The target is a nucleotidyltransferase domain-containing protein from Chloroflexota.

Target sequence: MGSNPWVEFDVSACRAYLQARQEQRHQAREQRRRAALRAVRAAACSILPRFPGIRRAYLFGSVLRPGAMRASSDVDVAIEGELSAESYFALWRELERAAAGWLIDLVELDRNPRLAARVRETGELIYERSDSDAESRHCG

Starting nanobody binder, numbered sequentially along the chain: QLQLVESGGGLVQAGGSMRLSCAASGSYIVLYMGWHRQAPGKQRELVAAILRSKIYYDDSVKGRFTISRDNTKNTVYLQMNSLKVEDTAVYYCARRFKGLPRGLYWGQGTQVTVSS

Co-folded model of the target and the binder:
């Protein structure tokens, strides 16, 4: 006649369960971050050549840092160049339309030298216009 | 819960003025504030918008319409002067918020009718 022991609370199993859920959330955020990078890199490559006032464009901010992007984050895109207000809005609409629903925060570097220095140093160049050869798209 | 409440529409004679308002509930950082309009038989079009520090106006309204905001009331305005019959449309407020689910948030629309 066997005894029926208490249902034991297993601290190790509980810890493993919580760790697995945390890792799943981390992986989901990383998948979203990488999808954002891919979408915006492709969008910039197809769109930016049509805006001759733009010399360079960069990704920066949380999209570039593993683990930093939240579900509600936007994608920070910086540009070097002169744009009229009309061109700025046109570019922004084109980027958001092509970026599969990602919210784009479009920042102009020529008017913000401190941010420009940081972006040039730590950002990811995604577009650079070439003056001297056939149409060139520095997408990468 | 977030809601956009539009007000200020109605009937006005050509040459007249009208001010539209769009108040949002809650205290969210607003990235985009726009006024769009849709005339009968036409597609909805952007009329005026604020994105960061940039202000856009459609060519058809430049010099006549002014978009502005009051951050303390979480409200965006469209001052419409020198109204023309062609301005007759349903006007929609649209906003995009930083830190909220992606997409535009729309008001219910308000009718503006300009009579000759």
């Amino acid at each position: 006649m066997g005894s029926n022991p208490w249902v034991e609370f297993d601290v190790s199993a509980c810890r493993a369960y919580l760790q697995a859920r945390q890792e799943q959330r981390h992986q989901a955020r990383e998948q979203r971050r990488r999808a954002a990078l891919r979408a915006v890199r492709a969008a910039a490559c197809s769109i930016l050549p049509r805006f001759p006032g733009i010399r360079r464009a960069y990704l920066f901010g949380s999209v570039l840092r593993p683990g930093a992007m939240r579900a509600s984050s936007d994608v920070d895109v910086a540009i070097e160049g002169e744009l009229s207000a009309e061109s700025y809005f046109a570019l922004w609409r084109e980027l958001e339309r092509a970026a599969a629903g990602w919210l784009i925060d479009l920042v102009e570097l020529d008017r913000n030298p401190r941010l420009a220095a940081r972006v040039r140093e730590t950002g990811e160049l995604i577009y650079e216009r070439s003056d001297s050869d056939a149409e060139s798209r520095h997408c990468g | 819960q977030l809601q956009l409440v539009e007000s200020g529409g109605g009937l006005v004679q050509a040459g007249g003025s009208m001010r539209l308002s769009c108040a949002a509930s809650g205290s969210y950082i607003v990235l985009y504030m726009g006024w769009h309009r849709q005339a009968p038989g036409k597609q909805r079009e952007l009329v005026a918008a604020i994105l960061r520090s940039k202000i856009y106006y459609d060519d058809s309204v430049k010099g006549r319409f002014t978009i502005s905001r009051d951050n303390t009331k979480n409200t965006v305005y469209l001052q419409m002067n020198s109204l023309k019959v062609e301005d007759t449309a349903v006007y929609y407020c649209a906003r995009r918020f930083k830190g909220l689910p992606r997409g535009l948030y729309w008001g219910q629309g308000t009718q503006v009718t300009v009579s000759s």

All structures and mutation effects here are inferred from a computational model, not measured.

## Variant 1

What happens when the starting binder takes two mutations, leucine 31 to isoleucine in CDR1 and leucine 100 to tyrosine in CDR3?

Result: The pair is predicted to boost binding greatly, and this variant becomes the reference, the design that later variants build on. Leu31 only grazes target Asp74 and Asp105, whereas Ile31 packs against Asp105. Position 100 stays marginal: leucine brushes target Ser72, and tyrosine brushes Ser72 and Leu103.

Elsewhere, binder Arg96 gains a hydrogen bond to the backbone of target Ile104, the binder's Gly99 backbone bonds to target Asp74, and binder Arg102 leaves target Trp102. Neither mutation can be credited alone.

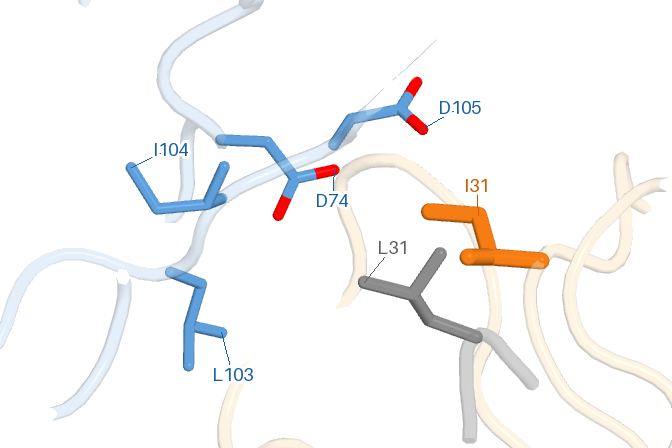
Leucine 31 to isoleucine, with the old side chain gray, the new one orange, and target Asp74, Leu103, Ile104 and Asp105 blue. In every panel, a dashed line is a polar contact in that particular model; only those that persist from model to model count as bonds in the text.

## Variant 2

How does the binder fare with lysine 54 to tryptophan in CDR2 and arginine 96 to lysine in CDR3?

Result: The combination is predicted to be very harmful, so the reference stands. Lys54 forms a salt bridge with target Glu108, bonds to the Leu83 backbone and lies against Ala85 and Tyr88. Arg96 pairs with target Asp74 and Glu96. Tryptophan removes one charge and lysine shortens the reach of the other, but the variant cannot be placed reliably, and either could be responsible.

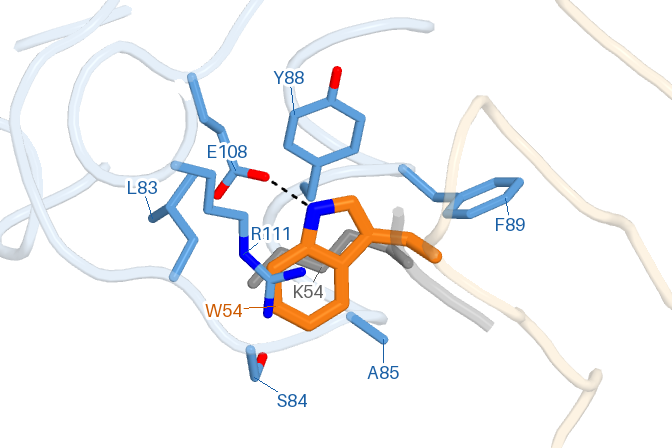
Lysine 54 to tryptophan, with target residues including Leu83, Ala85, Tyr88 and Glu108.

## Variant 3

What does tyrosine 100 to proline do in the binder's CDR3?

Result: It is predicted to diminish binding and is dropped. Tyr100 lightly touches target Ser72 and Leu103, while Pro100 makes no lasting contact. Such faint contacts explain little; proline's rigid backbone may suit the loop poorly here.

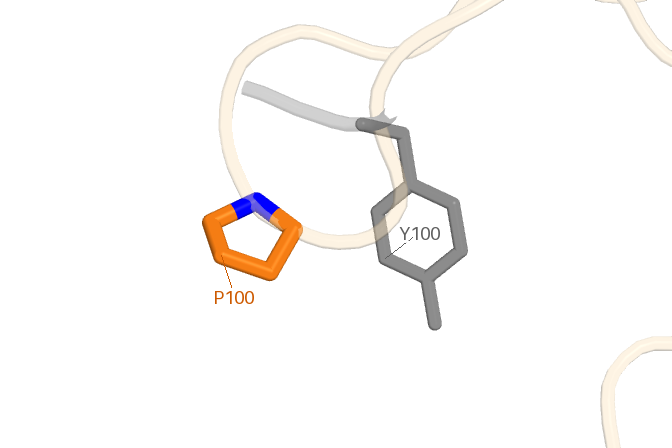
Tyrosine 100 to proline, with the old binder laid onto the new pose and no target residue near enough to draw.

## Variant 4

What follows from lysine 98 to serine in the binder's CDR3?

Result: Serine is predicted to be strongly deleterious, and Lys98 stays. The lysine forms salt bridges with both Asp76 and Asp105 of the target. No dependable pose emerges for the variant, plausibly because a short, neutral side chain cannot serve these two acids.

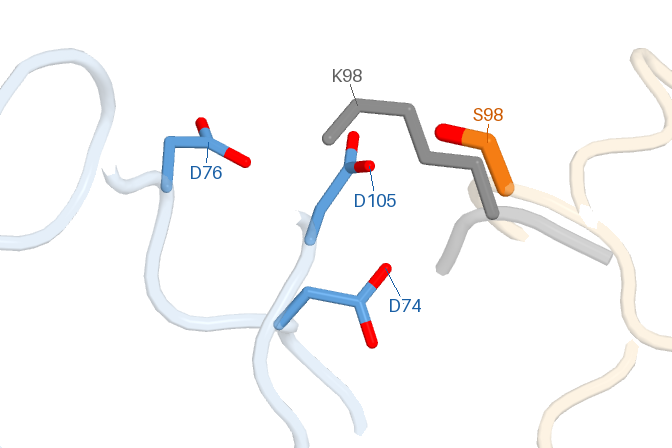
Lysine 98 to serine, laid onto the reference pose beside target Asp74, Asp76 and Asp105.

## Variant 5

What if the binder combines leucine 51 to isoleucine in CDR2 with glycine 99 to leucine in CDR3?

Result: Together they are predicted to be harmful, and neither is kept. Ile51 meets the same target aromatics as Leu51: Tyr88, Phe89 and Trp92. Leu99 loses glycine's backbone hydrogen bond to target Asp74 and finds no stable replacement. Packing on target Phe89 also shifts, from binder Tyr32 and Ala49 to binder Leu46. The two mutations' effects cannot be separated here.

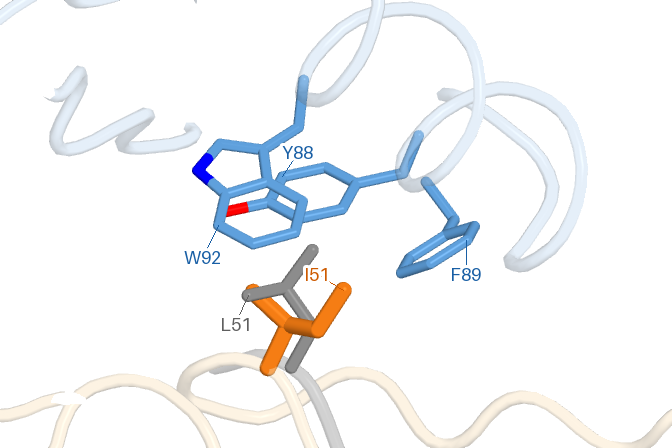
Leucine 51 to isoleucine, with target Tyr88, Phe89 and Trp92.

## Variant 6

How does proline 101 to serine in CDR3 affect the binder?

Result: The mutation is predicted to be beneficial and joins the reference. Pro101 skims target Ser72, Ser101 skims target Leu103, and binder Tyr32 loses its contact with target Phe89. These contacts do not explain the gain. Perhaps the loop settles more easily without proline's constraint.

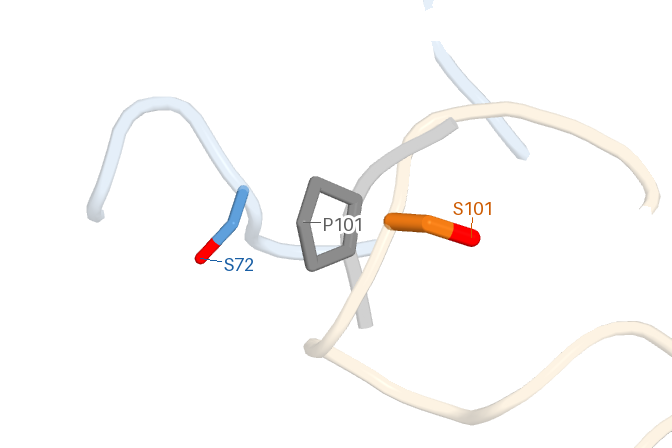
Proline 101 to serine, with target Ser72.

## Variant 7

What is the effect of isoleucine 31 to valine in the binder's CDR1?

Result: Valine is predicted to diminish binding sharply, so the reference keeps Ile31. Isoleucine rests against target Asp105, which valine, one carbon smaller, hardly reaches. The backbone hydrogen bond from binder Gly99 to target Asp74 also disappears. The outcome suggests that position 31 needs a close fit as well as a nonpolar side chain.

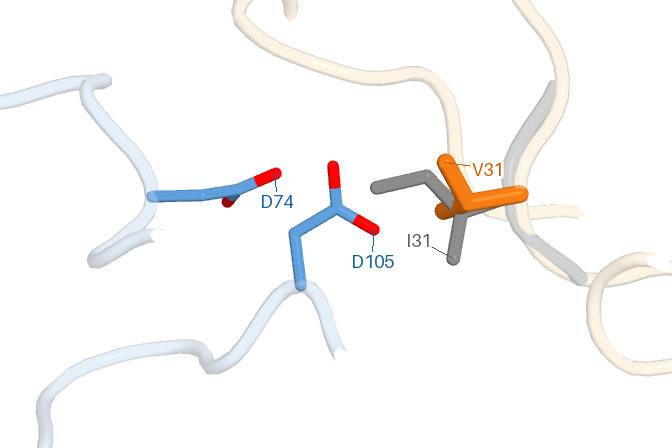
Isoleucine 31 to valine, with target Asp74 and Asp105.

## Variant 8

How does the binder respond to leucine 51 to arginine in CDR2?

Result: This mutation is predicted to be highly deleterious and is discarded. Leu51 nestles against target Tyr88, Phe89 and Trp92, while the arginine variant has no trustworthy placement. Burying a long, charged side chain in this aromatic patch is probably costly.

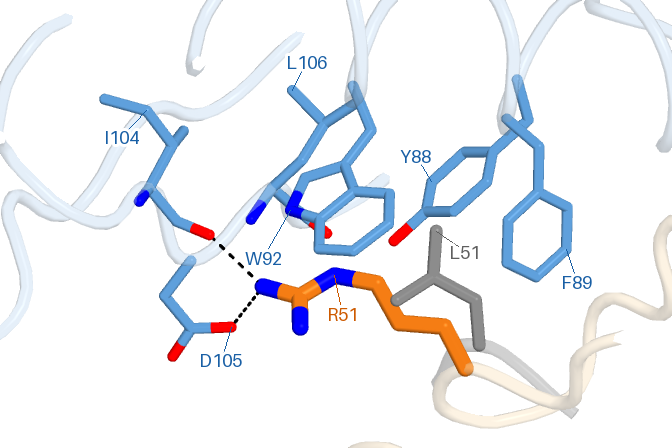
Leucine 51 to arginine, with target residues including Tyr88, Phe89, Trp92 and Asp105.

## Variant 9

What comes of alanine 49 to leucine in the binder's CDR2?

Result: Leucine is predicted to be about neutral, and the reference retains Ala49. Both side chains contact target Phe89, so there seems to be room for more bulk but no reward for it. Binder Gly99 again loses its hydrogen bond to target Asp74, suggesting that this loss alone does not account for variant 7.

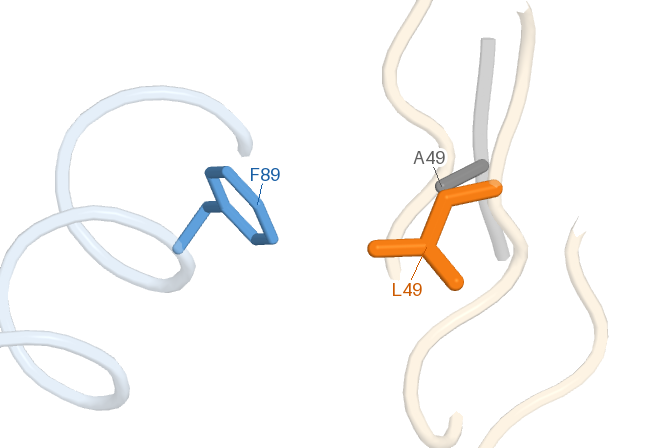
Alanine 49 to leucine, with target Phe89.

## Variant 10

What happens with leucine 51 to isoleucine and lysine 54 to serine, both in the binder's CDR2?

Result: The pair is predicted to diminish binding greatly, leaving the reference unchanged. Leu51 and Lys54 both lie against target Tyr88 and Phe89, and the lysine also reaches target Glu108 and the Leu83 backbone. Serine is probably too short to do the same, and isoleucine branches differently from leucine. With two mutations and an uncertain pose, the blame cannot be divided.

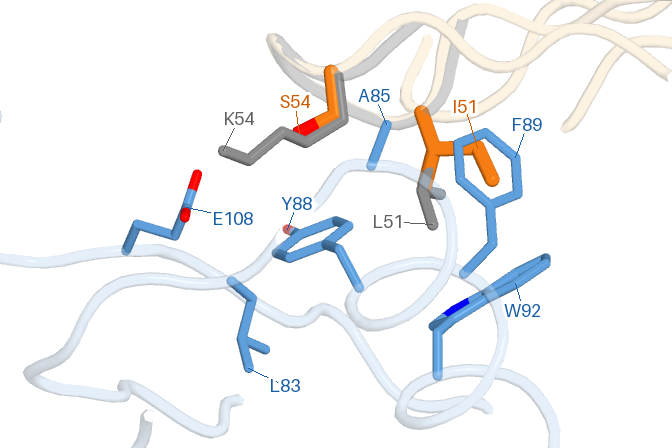
Lysine 54 to serine and leucine 51 to isoleucine, laid onto the reference pose near target Tyr88, Phe89, Trp92 and Glu108.

## Variant 11

What does glycine 99 to glutamine do in the binder's CDR3?

Result: It is predicted to be essentially harmless, though with no gain it is not adopted. The Gly99 backbone bonds to target Ser72 and Asp74, whereas Gln99 merely brushes Ser72. Binder Arg102 also loses a hydrogen bond to the backbone of target Gly101. These bonds therefore appear dispensable, and removing glycine need not itself be the trouble in variant 5.

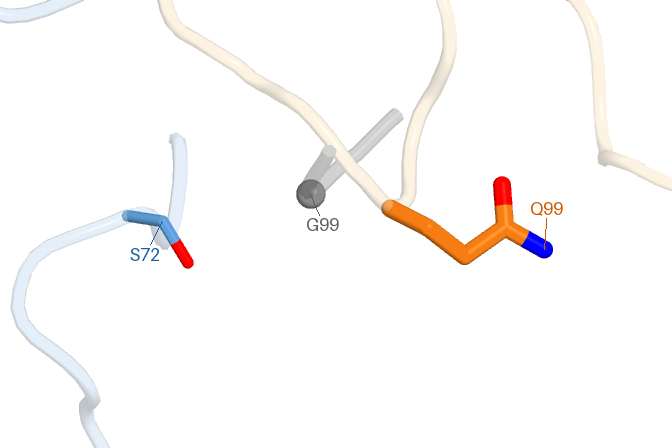
Glycine 99 to glutamine, with target Ser72.

## Variant 12

How do lysine 98 to arginine and arginine 102 to glutamate act together in the binder's CDR3?

Result: They are predicted to be deleterious, so the reference holds. Arg98 preserves lysine's salt bridges to target Asp76 and Asp105. Arg102 bonds to the backbone of target Ala71 and Gly101, but Glu102 has no persistent partner.

New contacts form between binder Tyr32 and target Phe89, binder Arg96 and target Asp74, and binder Ser101 and target Ser72. The charge reversal at 102 may outweigh them, although a cost from Arg98 cannot be excluded.

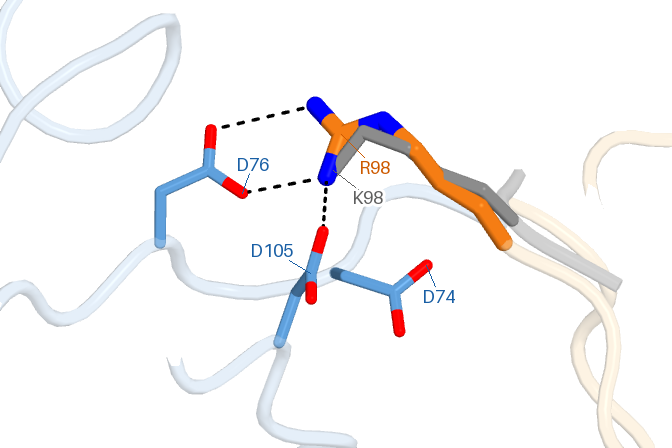
Lysine 98 to arginine, with target Asp74, Asp76 and Asp105.

## Variant 13

What is the outcome of tyrosine 32 to asparagine in the binder's CDR1?

Result: Asparagine is predicted to be severely harmful, and Tyr32 remains. The tyrosine sits against target Trp92, and without it the model cannot position the binder with confidence. A small polar amide is likely a poor substitute for a broad ring beside tryptophan.

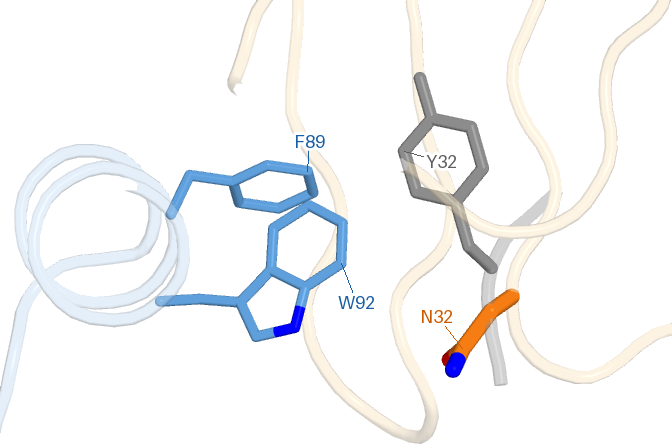
Tyrosine 32 to asparagine, laid onto the reference pose beside target Phe89 and Trp92.

## Variant 14

How does the binder fare with tyrosine 56 to lysine in CDR2?

Result: Lysine is predicted to be helpful, and this variant becomes the reference. Like Tyr56, Lys56 packs against target Glu86 and Phe89, but it adds a salt bridge to Glu86. Its hydrocarbon stem apparently maintains the packing while its charged tip complements the acid.

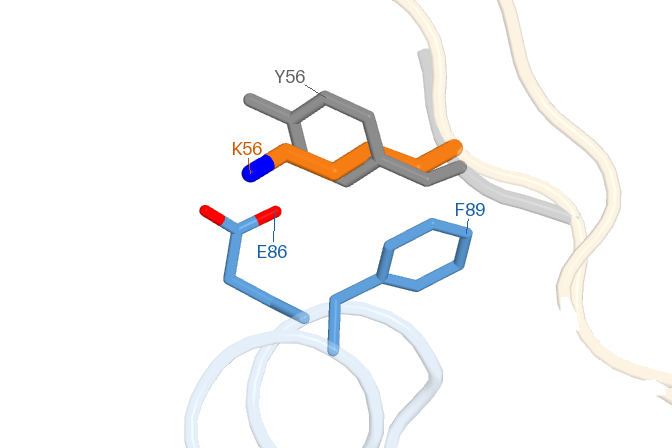
Tyrosine 56 to lysine, with target Glu86 and Phe89.

## Variant 15

What if the binder takes lysine 56 to arginine in CDR2 and lysine 98 to aspartate in CDR3?

Result: The combination is predicted to be strongly deleterious and is set aside. Lys56 pairs with target Glu86, and Lys98 with target Asp76 and Asp105; the variant yields no reliable pose for comparison. Arginine keeps the charge at 56, while aspartate would face two like charges. Given variant 4, position 98 is the likelier cause, though Arg56 is not tested alone.

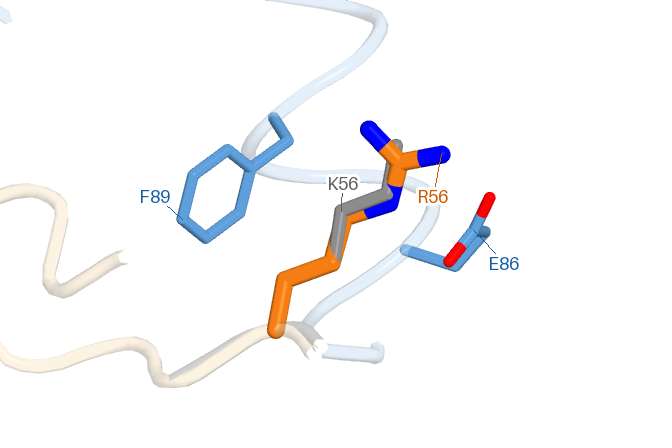
Lysine 56 to arginine, laid onto the reference pose beside target Glu86 and Phe89.

## Variant 16

What follows from lysine 54 to phenylalanine in the binder's CDR2?

Result: Phenylalanine is predicted to diminish binding greatly, so Lys54 stays. The binder adopts a different pose, with Phe54 against target Val107. Gone are lysine's salt bridge to target Glu108, its bond to the Leu83 backbone and its packing with Ala85, Tyr88 and Phe89. A ring seemingly cannot replace this mix of polar and nonpolar contacts.

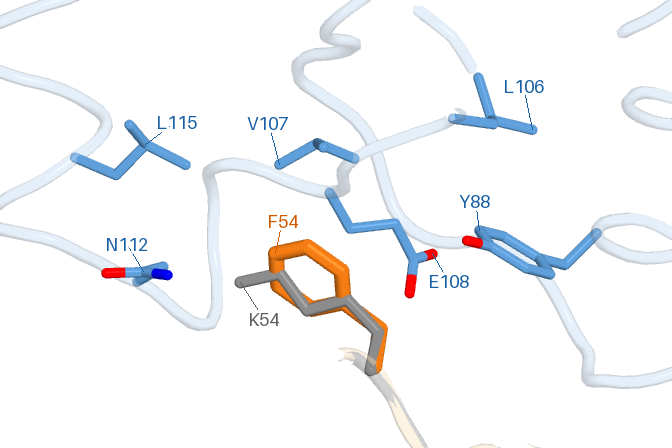
Lysine 54 to phenylalanine, with the old binder laid onto the new pose near target Tyr88, Leu106, Val107 and Glu108.

## The best design and its interface

The best design overall is variant 14, which is predicted to bind far better than the start. It carries leucine 31 to isoleucine, tyrosine 56 to lysine, leucine 100 to tyrosine and proline 101 to serine.

Final sequence: QLQLVESGGGLVQAGGSMRLSCAASGSYIVIYMGWHRQAPGKQRELVAAILRSKIKYDDSVKGRFTISRDNTKNTVYLQMNSLKVEDTAVYYCARRFKGYSRGLYWGQGTQVTVSS

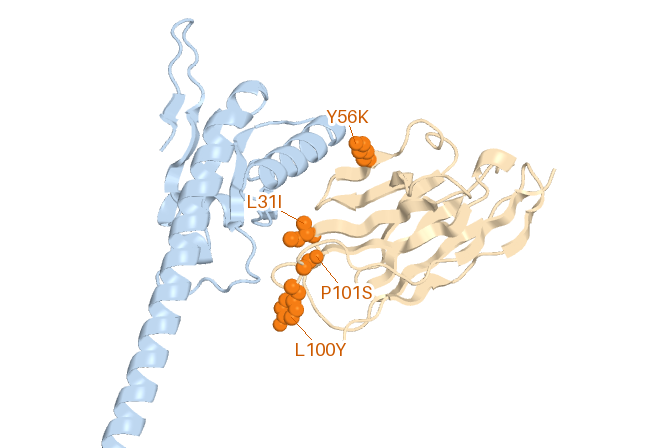
The whole final complex, with the target pale blue, the binder pale orange and side chains that differ from the start as orange spheres.

The predictions favor nonpolar packing on the target's helical patch of Tyr88, Phe89 and Trp92. Binder Leu51 meets all three, Tyr32 supplies a ring against target Trp92, and position 49 accepts alanine or leucine. At binder position 31, isoleucine is favored for its fit against target Asp105.

Around this patch, they favor long, positive side chains facing the target's acids. Binder Lys54 pairs with target Glu108, Lys56 with Glu86, and Lys98 with Asp76 and Asp105. Binder Arg52 and Arg96 pair with target Asp105 and Glu96 respectively, although neither is tested alone. At the edge of the interface, binder position 99 tolerates glycine or glutamine, while tyrosine at 100 and serine at 101 are each preferred to proline.

The changes to avoid in the binder, by these predictions, are a charge at 51, smaller side chains at 31 or 32, an aromatic ring at 54, and loss of the positive charge at 98.